Designing a nanobody against a bacterial Fe2OG dioxygenase domain-containing protein

Target sequence: MYYLMGISLEEKIKKNFNLENSFDQVIINEYEPGQGISNHIDCVSCFEDIIISVSLLSSCVMQFSKDREQQEILLQPRSLLLLSGEARYHWKHGIKAVKNDKWSDTIIPRKRRISITFRKIKE

Starting nanobody (VHH): QVQLVESGGGSVQAGGSLRLSCAASGYTHGITLYAWFRQAPGKGDERVAVIRVSTGATNYADSVKGRFTISQDNAKNTVYLQMNSLKPEDTALYYCASFTYFSSGIILANWGQGTQVTVSS

Here is the predicted structure of the unmutated complex.
């Protein structure tokens, strides 16, 4: 069983990041090898300042871009990604639609991956 | 990629000691801090101890101060939790987590699967 019971997983997020924020939207996405999502910024008028993504099952490389700057982050199983400040509002993020990721000098085959995203809806 | 593997758990009588290890492997460059958490049924997660990699500075939950000590061996990419004077209330699944703070405002946390500690009276 995943720790996917909403209260327990949200409590882990709050404790891991020492947050007092609450979240009222949870989205579960499943990715197969070759699937991705185009670079974007989550809707500024729709959601509050903090977005958290939990990664399960397998890894993928997430791309971050802002103007001429680029950053890649390897999202591993049992990882939590918190986006706030510039990362929330100015850096686009996405996942390339590929079957293999290159990370350092290693090739990591994509496998079935689950992401769980927590956001708070703006009034 | 960072992988965290805990070890050293087990069963022990009250008053005893255990030493937990958290071996970090893969890409460990840039990790800002490590923490030990514990999860007991019905009590939620508790952050037990924190160590900042660059300075060695530590912080502990009130429930374990004076009994538990977090330490690091950066040459081995390993973090330890020395647990002394164990009580039945310390029974929990203990897991370690790593935190990387990026200048862009991204915080990435990774955690292991944990190691069970059971303290019997």
């Amino acid at each position: 069983m995943y720790y996917l019971m909403g209260i327990s997983l949200e409590e882990k997020i709050k404790k891991n990041f020492n947050l007092e924020n609450s979240f009222d939207q949870v989205i579960i996405n499943e990715y197969e090898p070759g699937q991705g999502i185009s670079n974007h910024i989550d809707c500024v008028s729709c959601f509050e300042d903090i977005i958290i993504s939990v990664s399960l099952l397998s890894s993928c490389v997430m791309q971050f871009s802002k103007d001429r700057e680029q950053q890649e982050i390897l999202l591993q199983p049992r990882s939590l990604l918190l986006l706030s400040g510039e990362a929330r509002y100015h850096w686009k993020h996405g996942i390339k639609a590929v079957k293999n990721d290159k990370w350092s000098d290693t090739i990591i085959p994509r496998k079935r991956r689950i992401s769980i995203t927590f956001r708070k809806i703006k009034e | 990629q960072v992988q965290l593997v805990e070890s050293g758990g087990g069963s022990v009588q009250a008053g005893g000691s255990l030493r937990l290890s958290c071996a970090a492997s893969g890409y460990t460059h840039g990790i800002t801090l490590y923490a030990w958490f514990r999860q007991a049924p019905g009590k939620g997660d508790e952050r037990v101890a924190v160590i900042r990699v660059s300075t060695g500075a530590t912080n502990y939950a009130d429930s374990v101060k004076g009994r538990f000590t977090i330490s690091q061996d950066n040459a081995k990419n390993t973090v330890y939790l020395q647990m002394n004077s164990l009580k039945p209330e310390d029974t929990a699944l203990y897991y370690c987590a790593s935190f990387t703070y990026f200048s862009s405002g991204i915080i990435l946390a990774n955690w292991g699967q944990g190691t069970q500690v059971t303290v019997s009276s």

The site centres on a target strand running through R78, S79, L80, L81, L82 and L83. On one side are the target's helical residues K12, K15, N16 and F17, and on the other is a largely hydrophobic patch around F64, I73, A87 and W91. The nanobody lays CDR3 along the strand, with binder residues 107, 109 and 111 forming backbone hydrogen bonds to target L82, L80 and R78. Binder I106 rests on the patch, while framework residues F37, D45 and Y95 meet the helical side.

Numbering is sequential along each chain and follows no antibody scheme. All edits are to the binder. Nothing here is measured: the structures are computed, and each outcome reflects how a prediction model rates that variant's interface.

1. S104D with I107W, both in CDR3, scores far above the starting design. W107 keeps the isoleucine's backbone bond to target L82 and its contacts with F17 and L82, and the larger ring may cover that hydrophobic surface better. D104 retains the backbone bond to target A87 and adds a salt bridge to K66, a hydrogen bond to W91 and a backbone bond to E86, despite lying near E86's negative charge. Either edit could account for the gain, and this candidate becomes the working design.

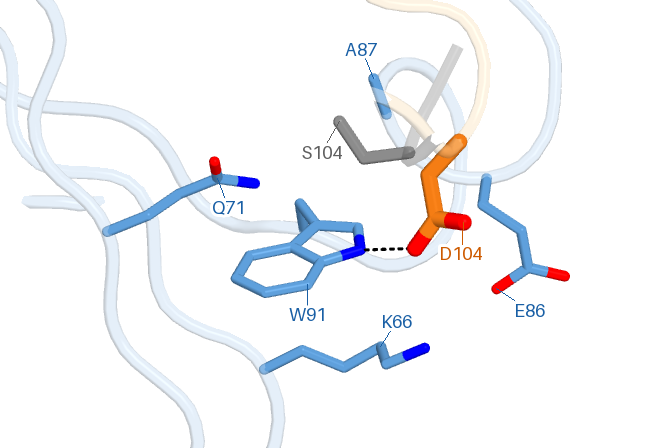
S104D beside target K66, E86, A87 and W91, with the old side chain in gray, the new one in orange and target residues in blue. Each close-up shows one of several predicted models, with close polar atoms joined by dashes; the description keeps to bonds found in a majority of the models.

2. A97G with L108Y ranks lower than the working design. Position 97, at the base of CDR3, has no lasting target contact in either form. The tyrosine gives up the leucine's contact with target L81 to lie against I73, L75 and S79, hydrogen bonding to S79 and the backbone of L74 and Q76. Meanwhile, binder W111 loses packing and a hydrogen bond at target R78. Fitting the ring may disturb this neighbouring anchor, though the glycine could also loosen the loop. Neither edit is kept.

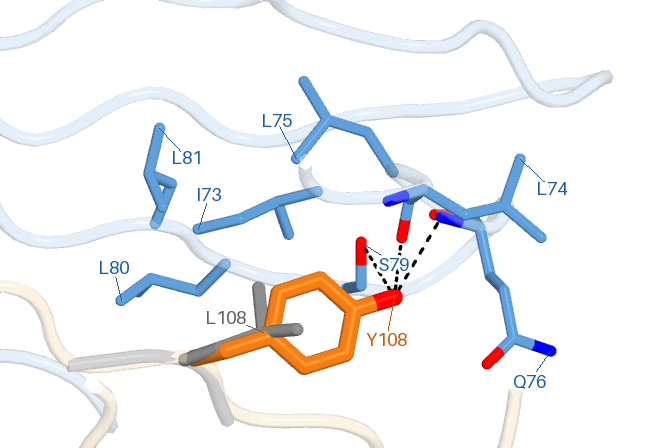
L108Y among target I73, L74, L75, Q76, S79 and L81.

3. F102L alone is predicted to be helpful. Both side chains at this CDR3 position lean on target I73. Elsewhere, binder R47 gains contact with target N16, and binder D104 loses its hydrogen bond to target W91. Leucine may fit against I73 more comfortably than a rigid ring, but the contacts do not clearly explain the gain. L102 joins the working design.

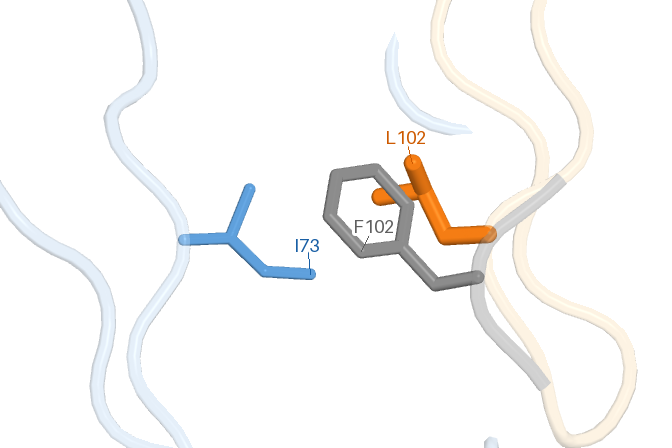
F102L next to target I73.

4. V53T, I106F and A109M together score level with the working design. Position 53 in CDR2 makes no persistent contact before or after. F106 covers the same target residues as isoleucine (F64, I73, L83 and A87) and also reaches W91. M109 keeps the backbone bond to target L80 and adds packing against K12 and L80. Binder D45, R47 and F99 each lose some contact on the helical side, which may offset the additions. The edits are dropped.

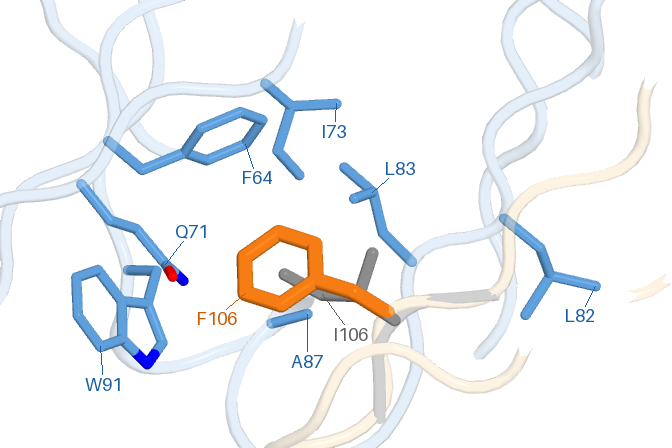
I106F with target F64, I73, L83, A87 and W91.

5. I106F and A109M, without the CDR2 edit, again leave the ranking about where it is. As before, the phenylalanine extends to target W91 and the methionine to K12 and L80, while packing is lost between binder R47 and target N16 and between binder F99 and target I13. V53T therefore seems to matter little, and the extra hydrophobic bulk brings no net benefit here. The working design stays as it is.

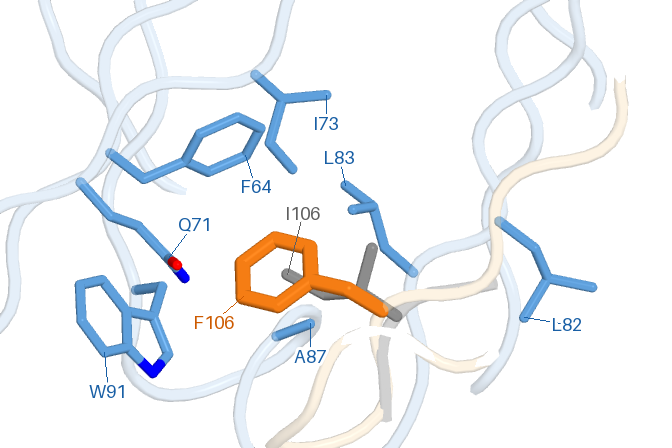
I106F and the surrounding target residues F64, Q71, I73, L83 and W91.

6. G105A by itself scores far below the working design. The glycine in CDR3 hydrogen bonds through its backbone to target S84. With alanine, the model cannot place the nanobody reliably, so there are no new contacts to interpret. Glycine fits tight spaces and adopts backbone angles that other residues find costly, and either property could matter in this version of the loop. G105 stays.

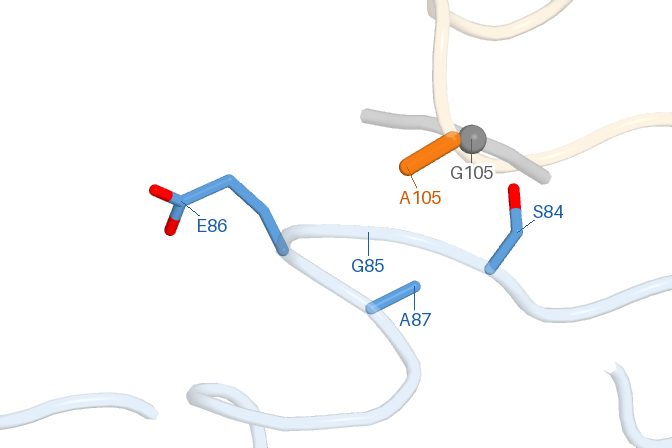
G105A beside target S84, G85, E86 and A87.

7. On its own, A109M is predicted to be harmless, with no real gain. The backbone bond to target L80 persists, and the longer side chain now touches L9 and L80. Once more, binder R47 loses its packing against target N16 and binder F99 against target I13. Methionine appears to trade some contacts on the helical side for others, and the working design keeps alanine.

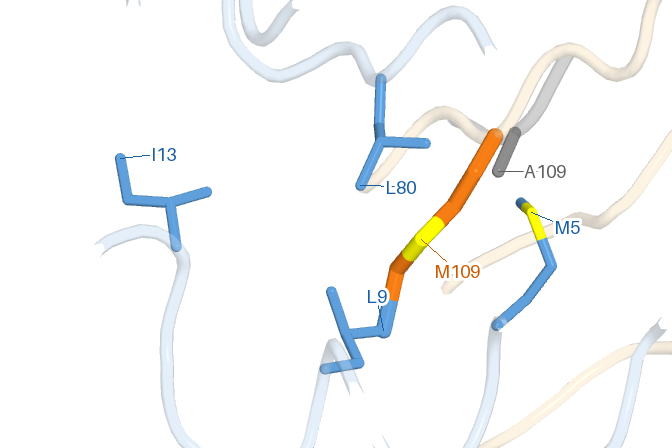
A109M near target M5, L9, I13 and L80.

8. The candidate carrying D104P, G105D and L108Y ranks far lower. Proline has no backbone NH to donate, and position 104 loses both its bond to target A87 and its contact with E86. D105 keeps the bonds to target S84 while pressing against S84 and G85, and Y108 again leaves target L81 for the region around L75 and S79. Disruption of the turn at 104 and 105 is a plausible cause, but the blame cannot be divided among the edits. All are discarded.

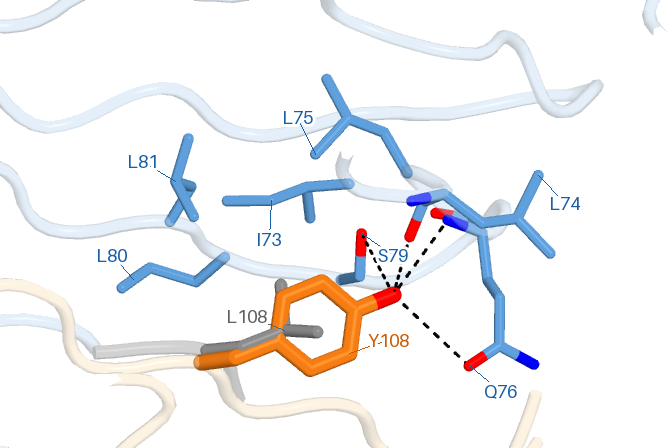
L108Y with target L74, L75, Q76, S79 and L81.

9. With V50T, F99W and D104G, the score hardly moves. Position 50 in CDR2 loses only a glancing contact with target N16. In CDR3, W99 fails to keep the phenylalanine's packing against target I13, N16 and F17. G104 gives up contact with target E86 but preserves the backbone bond to A87. This suggests that neither the F99 ring nor the D104 side chain is essential. Nothing is carried forward.

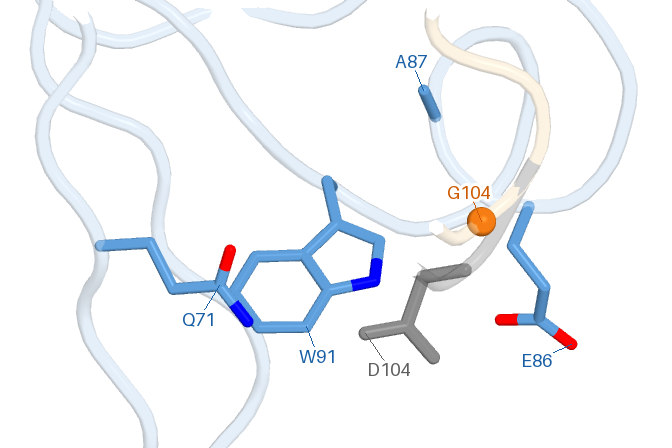
D104G near target Q71, E86, A87 and W91.

10. T32N, F99V and A109M together score above the working design. Position 32 in CDR1 has no stable target contact either way. The smaller V99 touches only target F17, while M109 now lies against K12 and F17, and binder W111 gains contact with target K12. Since A109M alone is neutral, one reading is that shrinking residue 99 lets the methionine settle onto F17, although no candidate separates this from an effect of F99V or T32N alone. All three edits enter the working design.

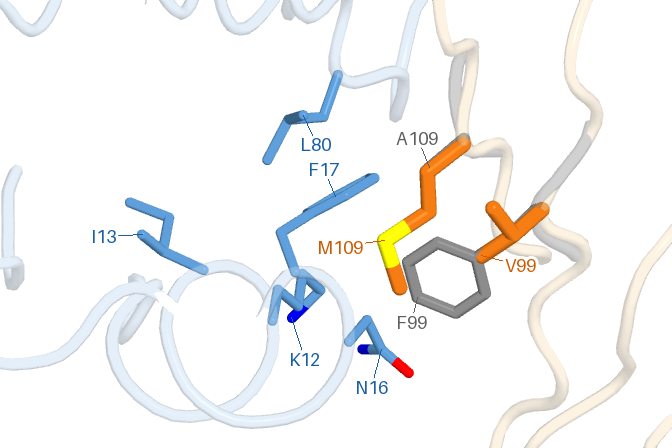
A109M and F99V with target K12, I13, N16, F17 and L80.

11. V99T plus D104A ranks about even with the new working design. Threonine is shaped much like valine and keeps the contact with target F17. It adds a hydrogen bond to target N16, but binder R47 loses its own bond to that residue. A104 no longer touches target E86 or W91 yet holds the backbone bond to A87, another sign that the aspartate's charge is dispensable. Neither edit is adopted.

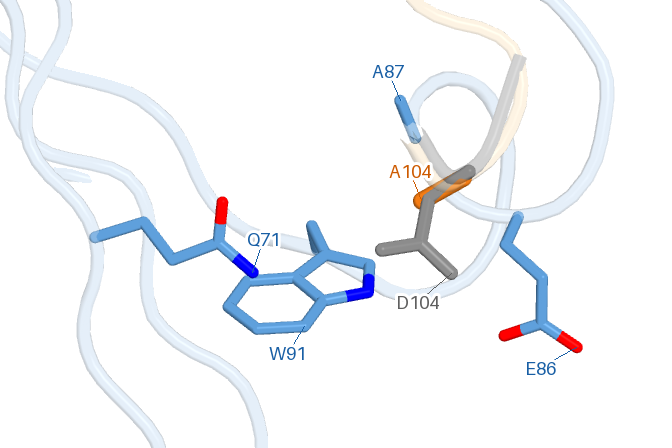
D104A beside target Q71, E86, A87 and W91.

12. Combining V99I, L102T and G105L is predicted to be very harmful. I99 only grazes target N16 and F17, and T102 keeps little of the leucine's contact with target I73. L105 still bonds to target S84 and now lies against S84, G85 and E86, but neighbouring binder D104 loses its backbone bond to target A87 and its contact with E86. The leucine may be wedging the turn away while the other edits weaken packing. The set is rejected.

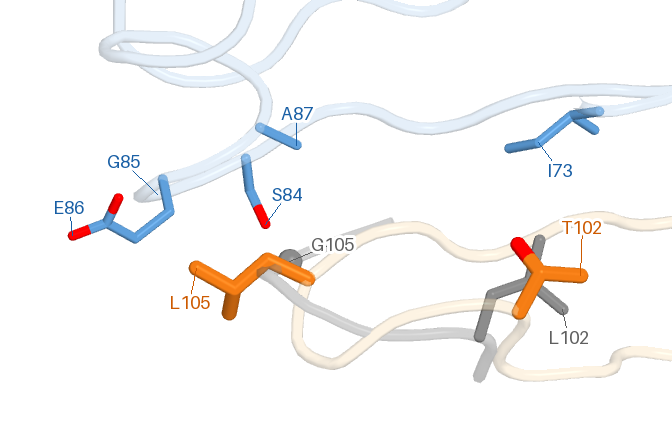
G105L and L102T with target I73, S84, G85, E86 and A87.

13. W107I and M109A, which restore two starting residues, score below the working design. The backbone bonds to target L82 and L80 survive, and I107 still touches target F17 and L82. Alanine loses the methionine's contacts with target K12 and F17, while binder L102 comes off target I73 and binder I106 off target L83. Strand pairing seems to benefit from large side chains around F17, though their separate shares are unknown. W107 and M109 remain.

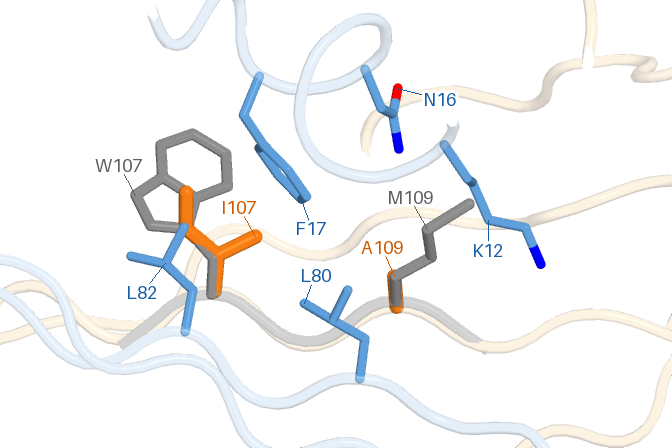
W107I and M109A near target K12, F17, L80 and L82.

14. Pairing D104Y with L108F lowers the ranking. Y104 preserves the aspartate's contacts with target E86 and W91 and the backbone bond to A87. F108 moves from target L81 to S79, much as tyrosine does at that position. That makes the ring at 108 the likelier culprit, although it is not tested alone. The working design is unchanged.

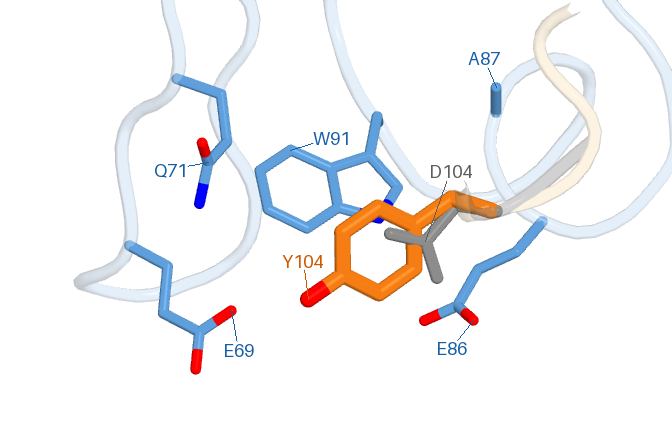
D104Y among target E69, Q71, E86, A87 and W91.

15. D104H with G105L falls far below the working design. L105 again lies against target S84, G85 and E86, while H104 loses the bond to target A87 and the packing on E86 and W91, merely brushing S84. The whole nanobody shifts, and even binder V99 loses target F17. As in candidate 12, leucine at 105 accompanies a detached residue 104, which points to crowding at this turn. Both edits are dropped.

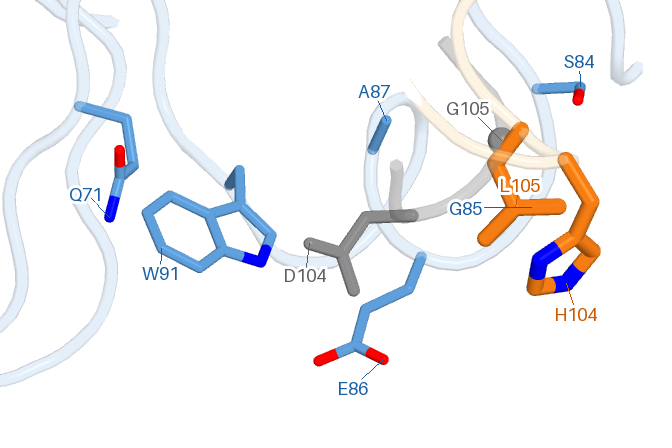
G105L and D104H beside target S84, G85, E86, A87 and W91.

16. L102W, S103T and M109L are predicted to be strongly harmful as a group. W102 still touches target I73, and T103 makes fuller contact with target Q71 than serine does. L109 keeps its backbone bond to target L80 but exchanges K12 and F17 for I7. The binding orientation changes, and framework residues F37, D45 and R47 lose packing with target K12, S8 and K15, respectively. Either the branched leucine or the bulky tryptophan might drive that movement. None of the edits is kept.

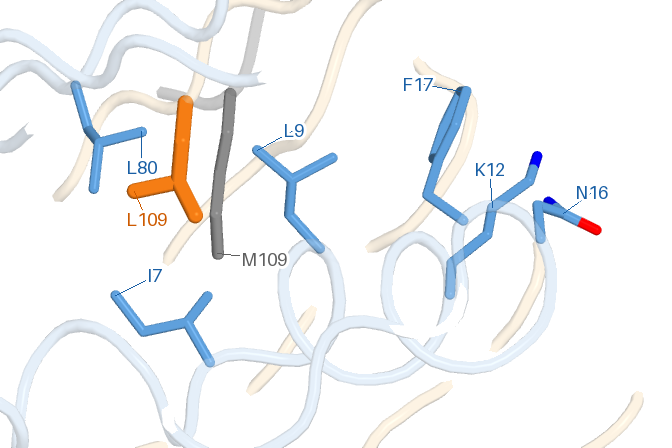
M109L with target I7, L9, K12, F17 and L80.

17. D104E with I106F makes no appreciable difference to the score. E104 touches target E86 but loses W91 and the backbone bond to A87, while F106 again adds target W91 to its hydrophobic contacts. The ring may compensate for the looser turn, and in any case losing the A87 bond does not always bring a penalty. The working design retains D104 and I106.

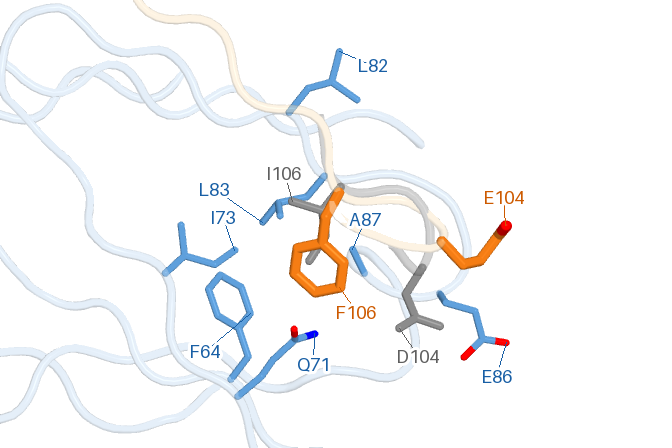
I106F and D104E near target F64, I73, L83, E86 and A87.

18. D104Y, G105A and I106L together rank alongside the working design. Y104 keeps the aspartate's contacts, A105 maintains the backbone bonds to target S84 while touching it, and L106 adds target L81 to the patch that isoleucine covers. Given the large drop for G105A alone, tolerance for alanine seems to depend on the surrounding sequence. The neighbouring edits or those adopted in candidate 10 could be responsible, and the contacts do not settle which. These edits are not adopted.

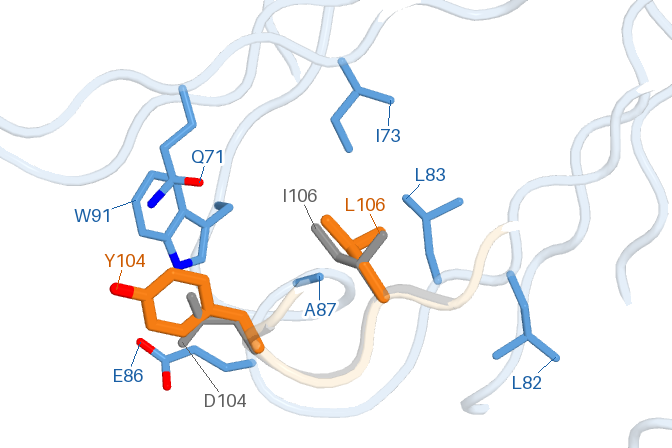
I106L and D104Y with target I73, L83, E86, A87 and W91.

The best design overall is candidate 10, which carries T32N, F99V, F102L, S104D, I107W and A109M relative to the start. It scores far above the starting nanobody, and its interface is predicted with confidence.

Final sequence: QVQLVESGGGSVQAGGSLRLSCAASGYTHGINLYAWFRQAPGKGDERVAVIRVSTGATNYADSVKGRFTISQDNAKNTVYLQMNSLKPEDTALYYCASVTYLSDGIWLMNWGQGTQVTVSS

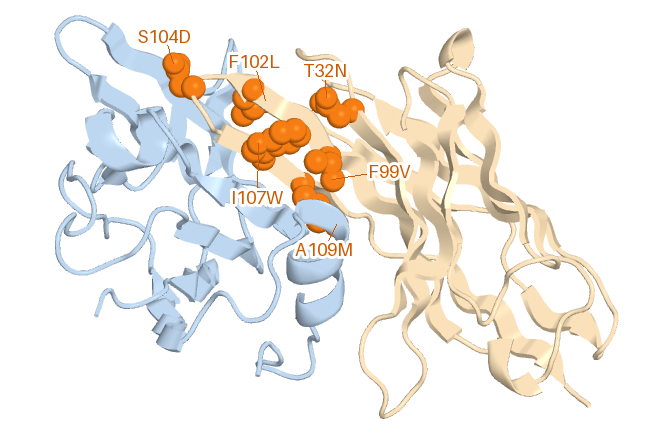
The whole final complex, with the target in pale blue, the binder in pale orange and side chains that differ from the start as orange spheres.

For this target, the predictions favor a CDR3 that pairs with the exposed strand, using the backbone of binder 107, 109 and framework W111, and continues through a turn bonded to target S84 and A87. Around target F17, the preferred combination is tryptophan at 107, methionine at 109 and a small branched residue such as valine or threonine at 99. Framework F37, D45, R47 and Y95 support the helical side, including a salt bridge from D45 to target K12, though these positions are never varied.

On the other side of the strand, the predictions favor leucine at binder 102 against target I73 and leucine at 108 against target L81. Position 106 suits a hydrophobic side chain, with isoleucine, leucine and phenylalanine all appearing in designs that score alike. Position 104 accepts varied side chains, usually with its backbone bond intact, and glycine is the safest choice at 105, where alanine is tolerated in only one setting. Avoid leucine or aspartate at 105 and aromatic rings at 108: every candidate containing one ranks lower, even though those residues make new contacts.